# Mutating a minibinder against a putative Arfiviricetes replicase protein

The binder covered a mixed surface on a putative replicase protein from Arfiviricetes: strands bearing aromatic and aliphatic side chains, a C-terminal helix rich in leucine and methionine, and several charged residues nearby. All structures and binding outcomes here were predictions, with no experimental measurements behind them.

Target sequence: MGARQQRFGKMRWNQEGALQALQRTNDREIVVWYDQDGNMGKSWLCGHLYETGQAYYIPPYMTSIQSMIQTVASLVLQDRESGYPPRPLIVIDIPRSRKWSTELYTAIEAIKDGLIMDPRYGARPVNIHGTKVIVLTNTKPKLDKLSEDRWVLYDPLLYMMGH

Starting binder: MSELERALRKYPKDEVYGRVNRQISRLFFAGNYEKAAELVERYGKVAGVDAEIYKAAQEVILEEGRKAEQ

The 70-residue binder met this surface with helices 2, 3 and 4 and a loop. Each candidate was made from the parent sequence, meaning the best design up to that point.

## F28H

Binder F28, in helix 2, lay against target Y34, K140 and L153. With histidine there, predicted binding was much weaker, and the mutation was dropped. No reliable pose emerged, perhaps because the smaller, more polar ring covered this patch poorly.

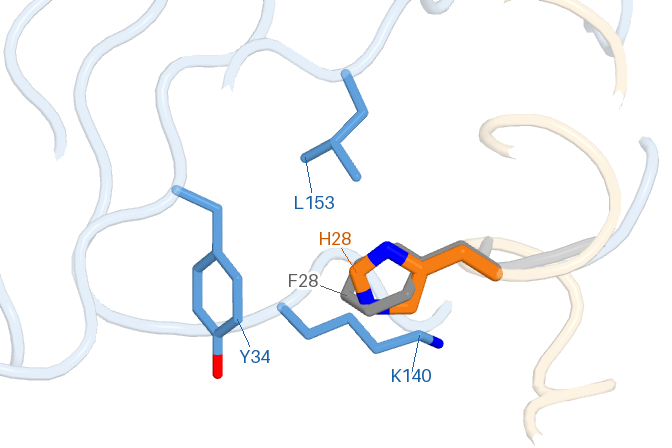
F28H overlaid on the parent pose near target Y34, K140 and L153, with the old side chain gray, the new orange and target residues blue. These views use one predicted model apiece and draw its polar contacts as dashes; the text goes by what most predictions agree on, which may be fewer bonds.

## F29Q and E63S

Binder F29, in helix 2, touched target V32, P141, W151 and L153, and its backbone hydrogen-bonded to K140; binder E63, in helix 4, had no lasting contact. The pair was predicted to weaken binding greatly and was discarded. The binder could not be placed confidently. Losing the hydrophobic ring seemed the likelier cause, though neither mutation was tested alone.

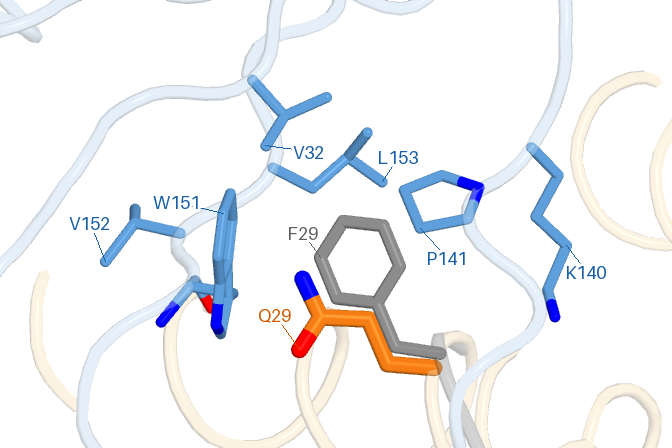
F29Q overlaid on the parent pose near target V32, P141, W151 and L153.

## K13E and Y43K

Binder K13 (helix 2) rested on target G162, and binder Y43 (helix 3) on target M161. Predicted binding became far weaker, so the parent sequence stayed. Without a dependable pose, one could only suspect that the new charges suited the target's hydrophobic helix poorly.

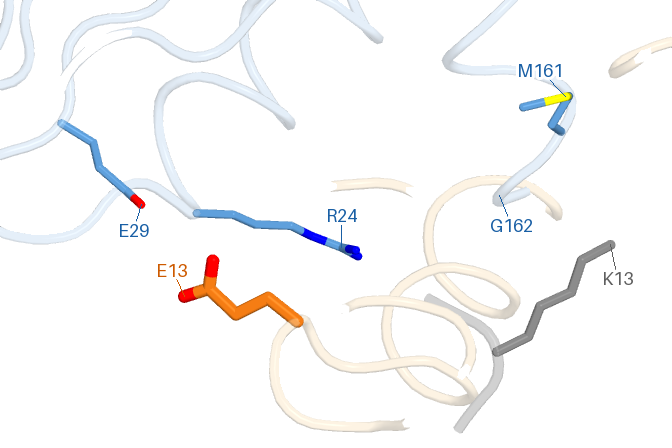
K13E overlaid on the parent pose near target R24, E29, M161 and G162.

## N21Q and F28W

In helix 2, binder N21 hydrogen-bonded to the target's L153 backbone, while F28 met target Y34, K140 and L153. Together the mutations were predicted to strengthen binding, and both were carried forward. Q21 kept the hydrogen bond, W28 contacted target Y34, D155 and L158, and binder Y17 and I24 also settled against L158. Broader hydrophobic coverage may have helped, but the credit could not be divided.

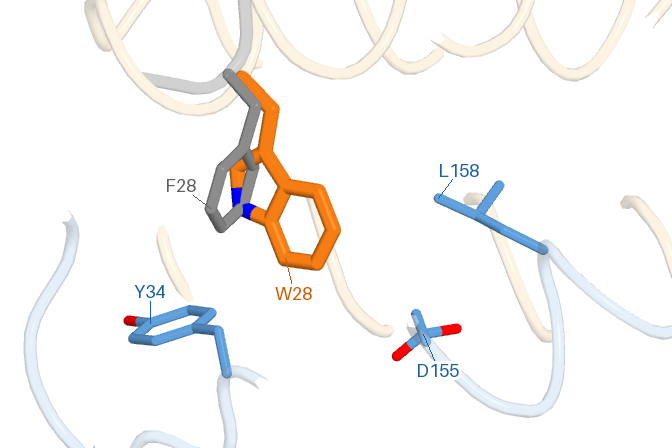
F28W near target Y34, D155 and L158, with the old binder overlaid on the new pose.

## A57G and K67M

In helix 4, binder A57 touched target L157, and K67 formed a salt bridge with target D37. This candidate had weaker predicted binding and was set aside. The pose shifted, leaving G57 grazing target L158 and M67 against target Q36. Either the lost charge pair or glycine's poor packing and low helix propensity could have contributed.

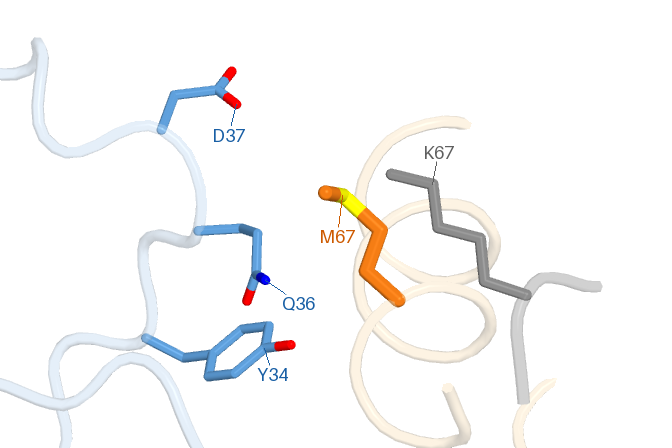
K67M near target Y34, Q36 and D37, with the old binder overlaid on the new pose.

## W28Y

Binder W28 spanned target Y34, D155 and L158. Tyrosine was predicted to weaken binding sharply, so tryptophan remained. Y28 touched target Y34, K140 and L153, while binder I24 lost target L158. Taken with F28H, this suggested a preference for a large, mostly nonpolar ring.

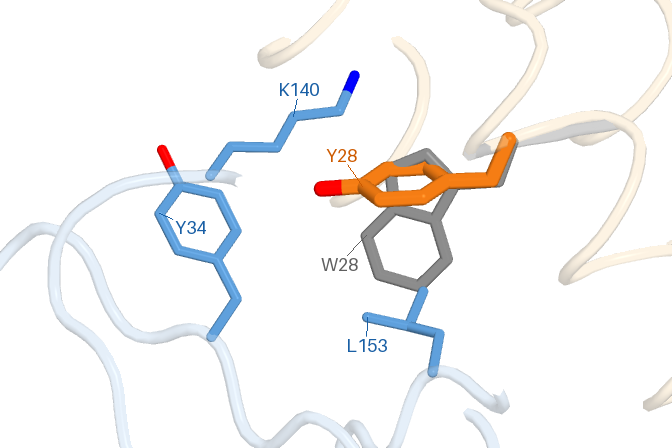
W28Y near target Y34, K140 and L153, with the old binder overlaid on the new pose.

## Q21E and A56T

Binder Q21 hydrogen-bonded to the target's L153 backbone, and A56 (helix 4) sat against target L157. Predicted binding was much weaker, and neither mutation was kept. T56 still met L157, but E21 only brushed target L153 and L158. A carboxylate cannot donate a hydrogen bond as an amide can, which may explain part of the loss.

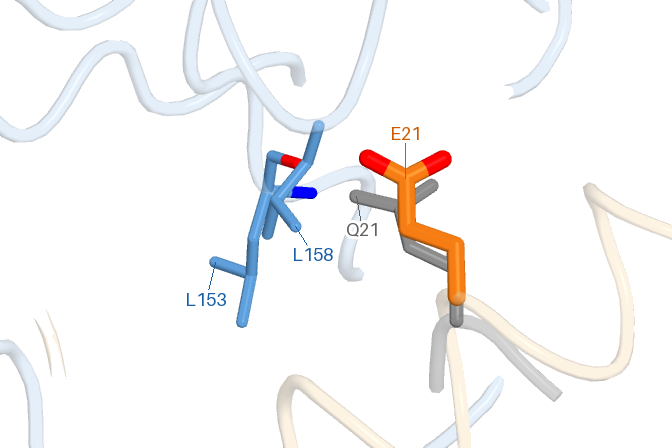
Q21E beside target L153 and L158.

## G18D

Binder G18, in helix 2, had no consistent target contact. Aspartate made predicted binding stronger and joined the parent sequence. It formed a salt bridge with target R24 and a hydrogen bond with H163, probably exploiting polar partners that glycine had no side chain to reach.

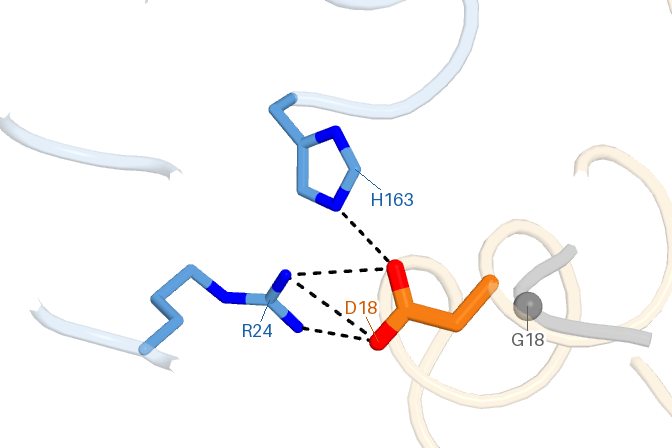
G18D beside target R24 and H163.

## Y43E and Y54F

Binder Y43 now only skimmed target M161 and G162, while Y54 (helix 4) pressed against M161. Far weaker predicted binding ruled this pair out, and no convincing pose was found. Both charged replacements at position 43 had thus accompanied large losses, although each came with a second mutation.

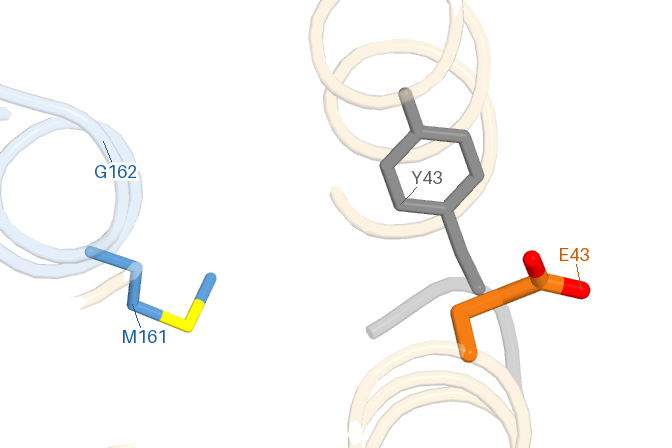
Y43E beside target M161 and G162.

## D14N and G44D

Binder D14 (helix 2) formed a salt bridge with target R24, and G44 (helix 3) lightly touched target M161. The mutations were predicted to weaken binding greatly and were dropped. N14 made only glancing contacts, D44 held none steadily, and binder Q21, Y54 and K67 each lost an interaction. Removing the salt bridge, or crowding a site that had held glycine, may have disturbed the interface.

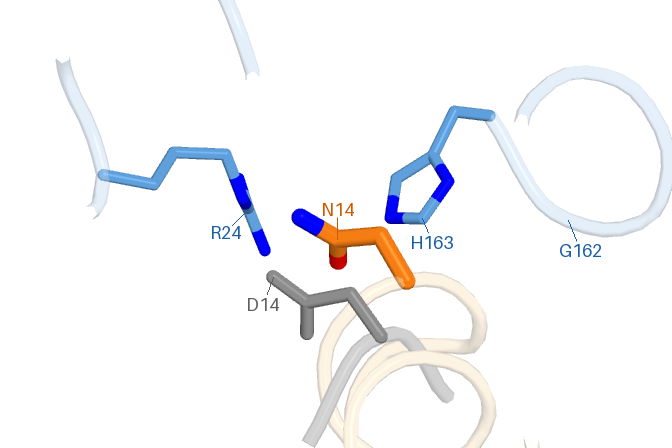
D14N beside target R24, G162 and H163.

## Y33H

Binder Y33, in helix 3, hydrogen-bonded to target K140. With histidine, predicted binding was about the same, and the parent sequence was retained. H33 also bonded to K140, suggesting that either polar ring could serve.

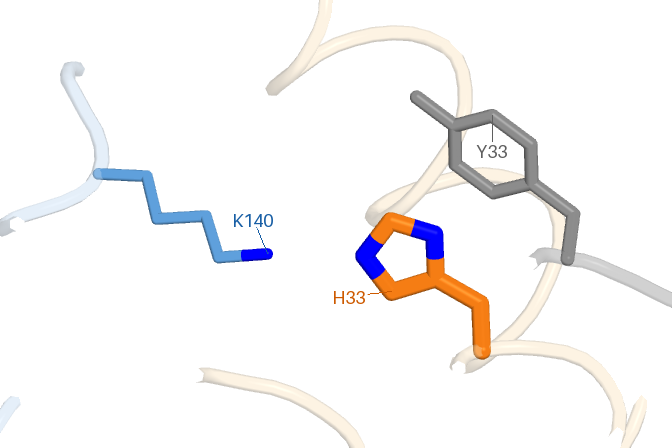
Y33H beside target K140.

## E64T

Binder E64, in helix 4, touched target Y34, Q36 and K140, with a hydrogen bond to Y34 and a salt bridge to K140. Threonine was predicted to strengthen binding and was adopted. T64 kept only the packing against Y34, so its own contacts did not explain the gain. A compact, neutral side chain may have cost less to remove from water.

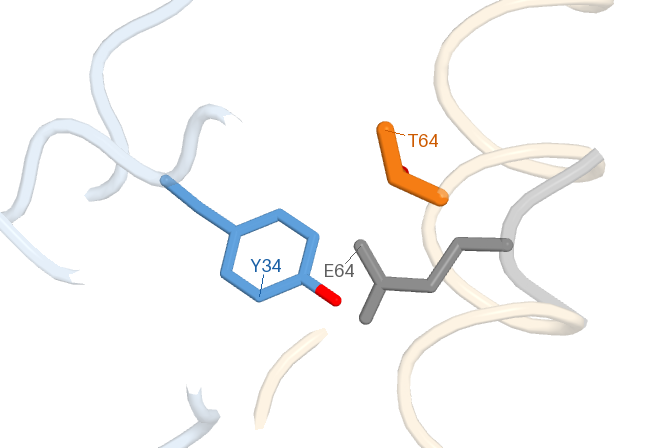
E64T near target Y34, with the old binder overlaid on the new pose.

## K67R

Binder K67 lay against target Q36 and paired with the charge of D37. Arginine left predicted binding essentially unchanged, so lysine stayed. R67 reproduced both contacts, as might be expected of another long, positive side chain.

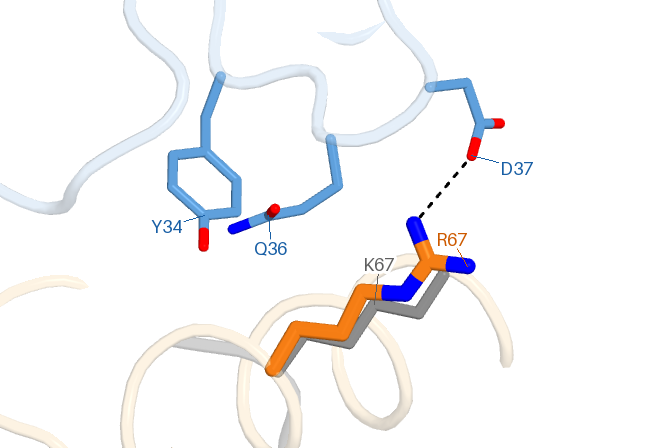
K67R beside target Y34, Q36 and D37.

## R22Q and F29T

Binder R22 (helix 2) formed a salt bridge with target E29, bonded to the R24 backbone and touched V152. Binder F29 nestled among target V32, P141, L143, W151 and L153. Predicted binding was far weaker, and the candidate was discarded. As with F29Q, no trustworthy pose remained, consistent with a need for the ring, though losing R22 could also have mattered.

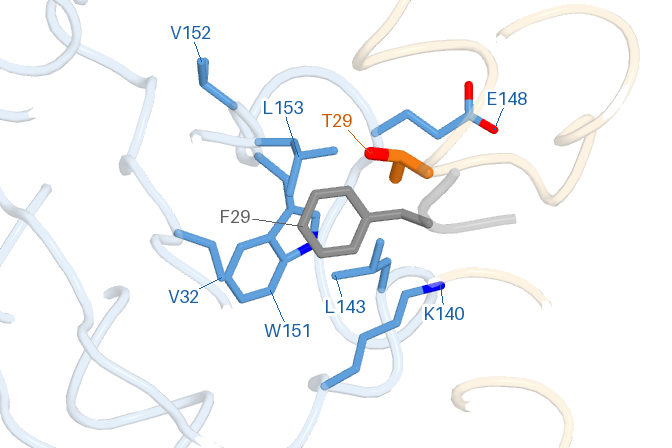
F29T beside target V32, L143, W151 and L153.

## V49Y and E69Q

Binder V49, in a loop, touched target M161, and E69 (helix 4) formed a salt bridge with target K140. The pair was predicted to weaken binding and was not kept. Y49 still touched M161 and added a hydrogen bond to its backbone, but Q69 lost steady contact, and binder I53 and Y54 came off target M160 and M161. These losses plausibly outweighed the new bond.

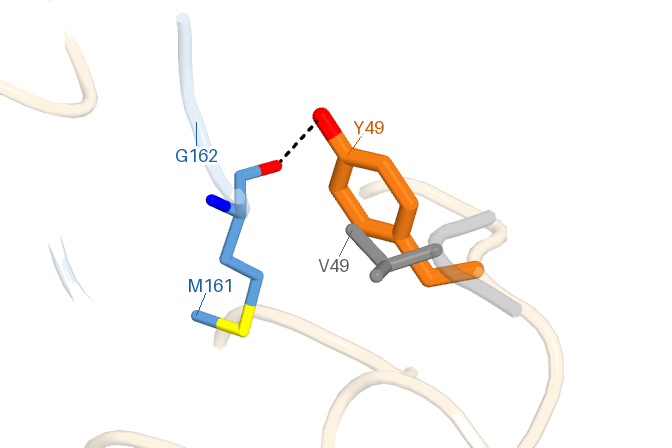
V49Y beside target M161 and G162.

## T64K

Binder T64 rested on target Y34. Lysine made predicted binding much weaker, so threonine remained. K64 formed a salt bridge with target D155 and touched L157 and L158, while the pose shifted and binder Y17, D18 and Q21 lost their earlier hydrogen bonds. The long, positive side chain apparently gained a partner at the expense of the wider fit.

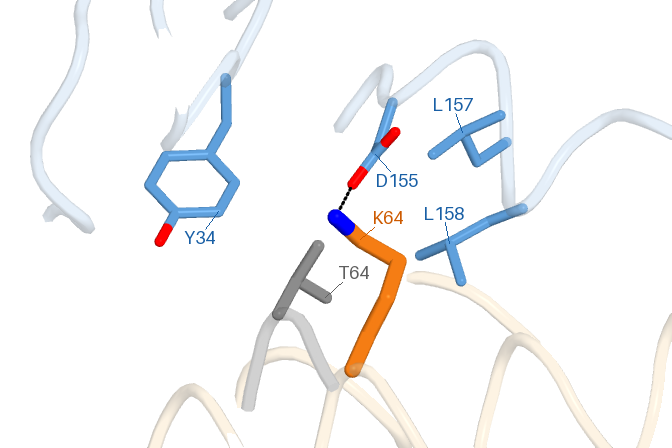
T64K near target Y34, D155, L157 and L158, with the old binder overlaid on the new pose.

## The resulting design

The best design carried G18D, N21Q, F28W and E64T. Its predicted binding was much stronger than the starting binder's, and its interface was modelled with confidence.

Final binder: MSELERALRKYPKDEVYDRVQRQISRLWFAGNYEKAAELVERYGKVAGVDAEIYKAAQEVILETGRKAEQ

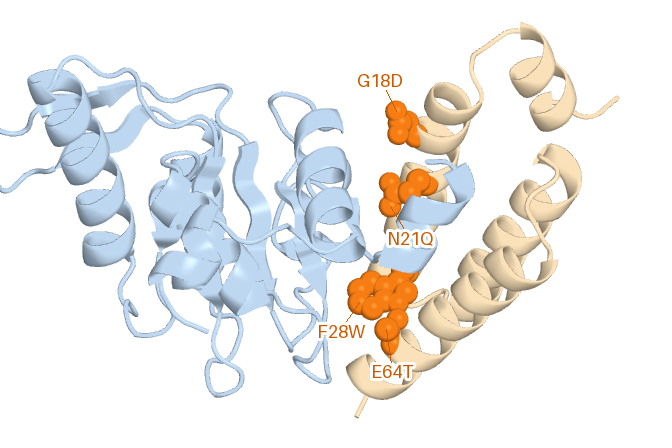
The final complex, with the target pale blue, the binder pale orange and the mutated side chains as orange spheres.

## What this target wanted from a binder

The predictions favored large hydrophobic rings on helix 2: W28, which ended against target Y34, K140 and L153, and F29 among target V32, P141, L143, W151 and L153. On the same helix, they favored acidic D14 and D18 facing target R24, and an amide at position 21 for the target's L153 backbone. Binder Y17, V40, V49, I53, Y54, A57 and V60 covered the target's C-terminal helix with largely nonpolar side chains, and compact, neutral threonine did best at position 64. Position 33 tolerated tyrosine or histidine, and position 67 lysine or arginine.

The predictions disfavored histidine or tyrosine at binder position 28 and lysine at 64. With less certainty, because those mutations came in pairs, they also argued against polar replacements at 29, charges at 21 or 43, and giving up the salt bridges made by 14, 22, 67 and 69.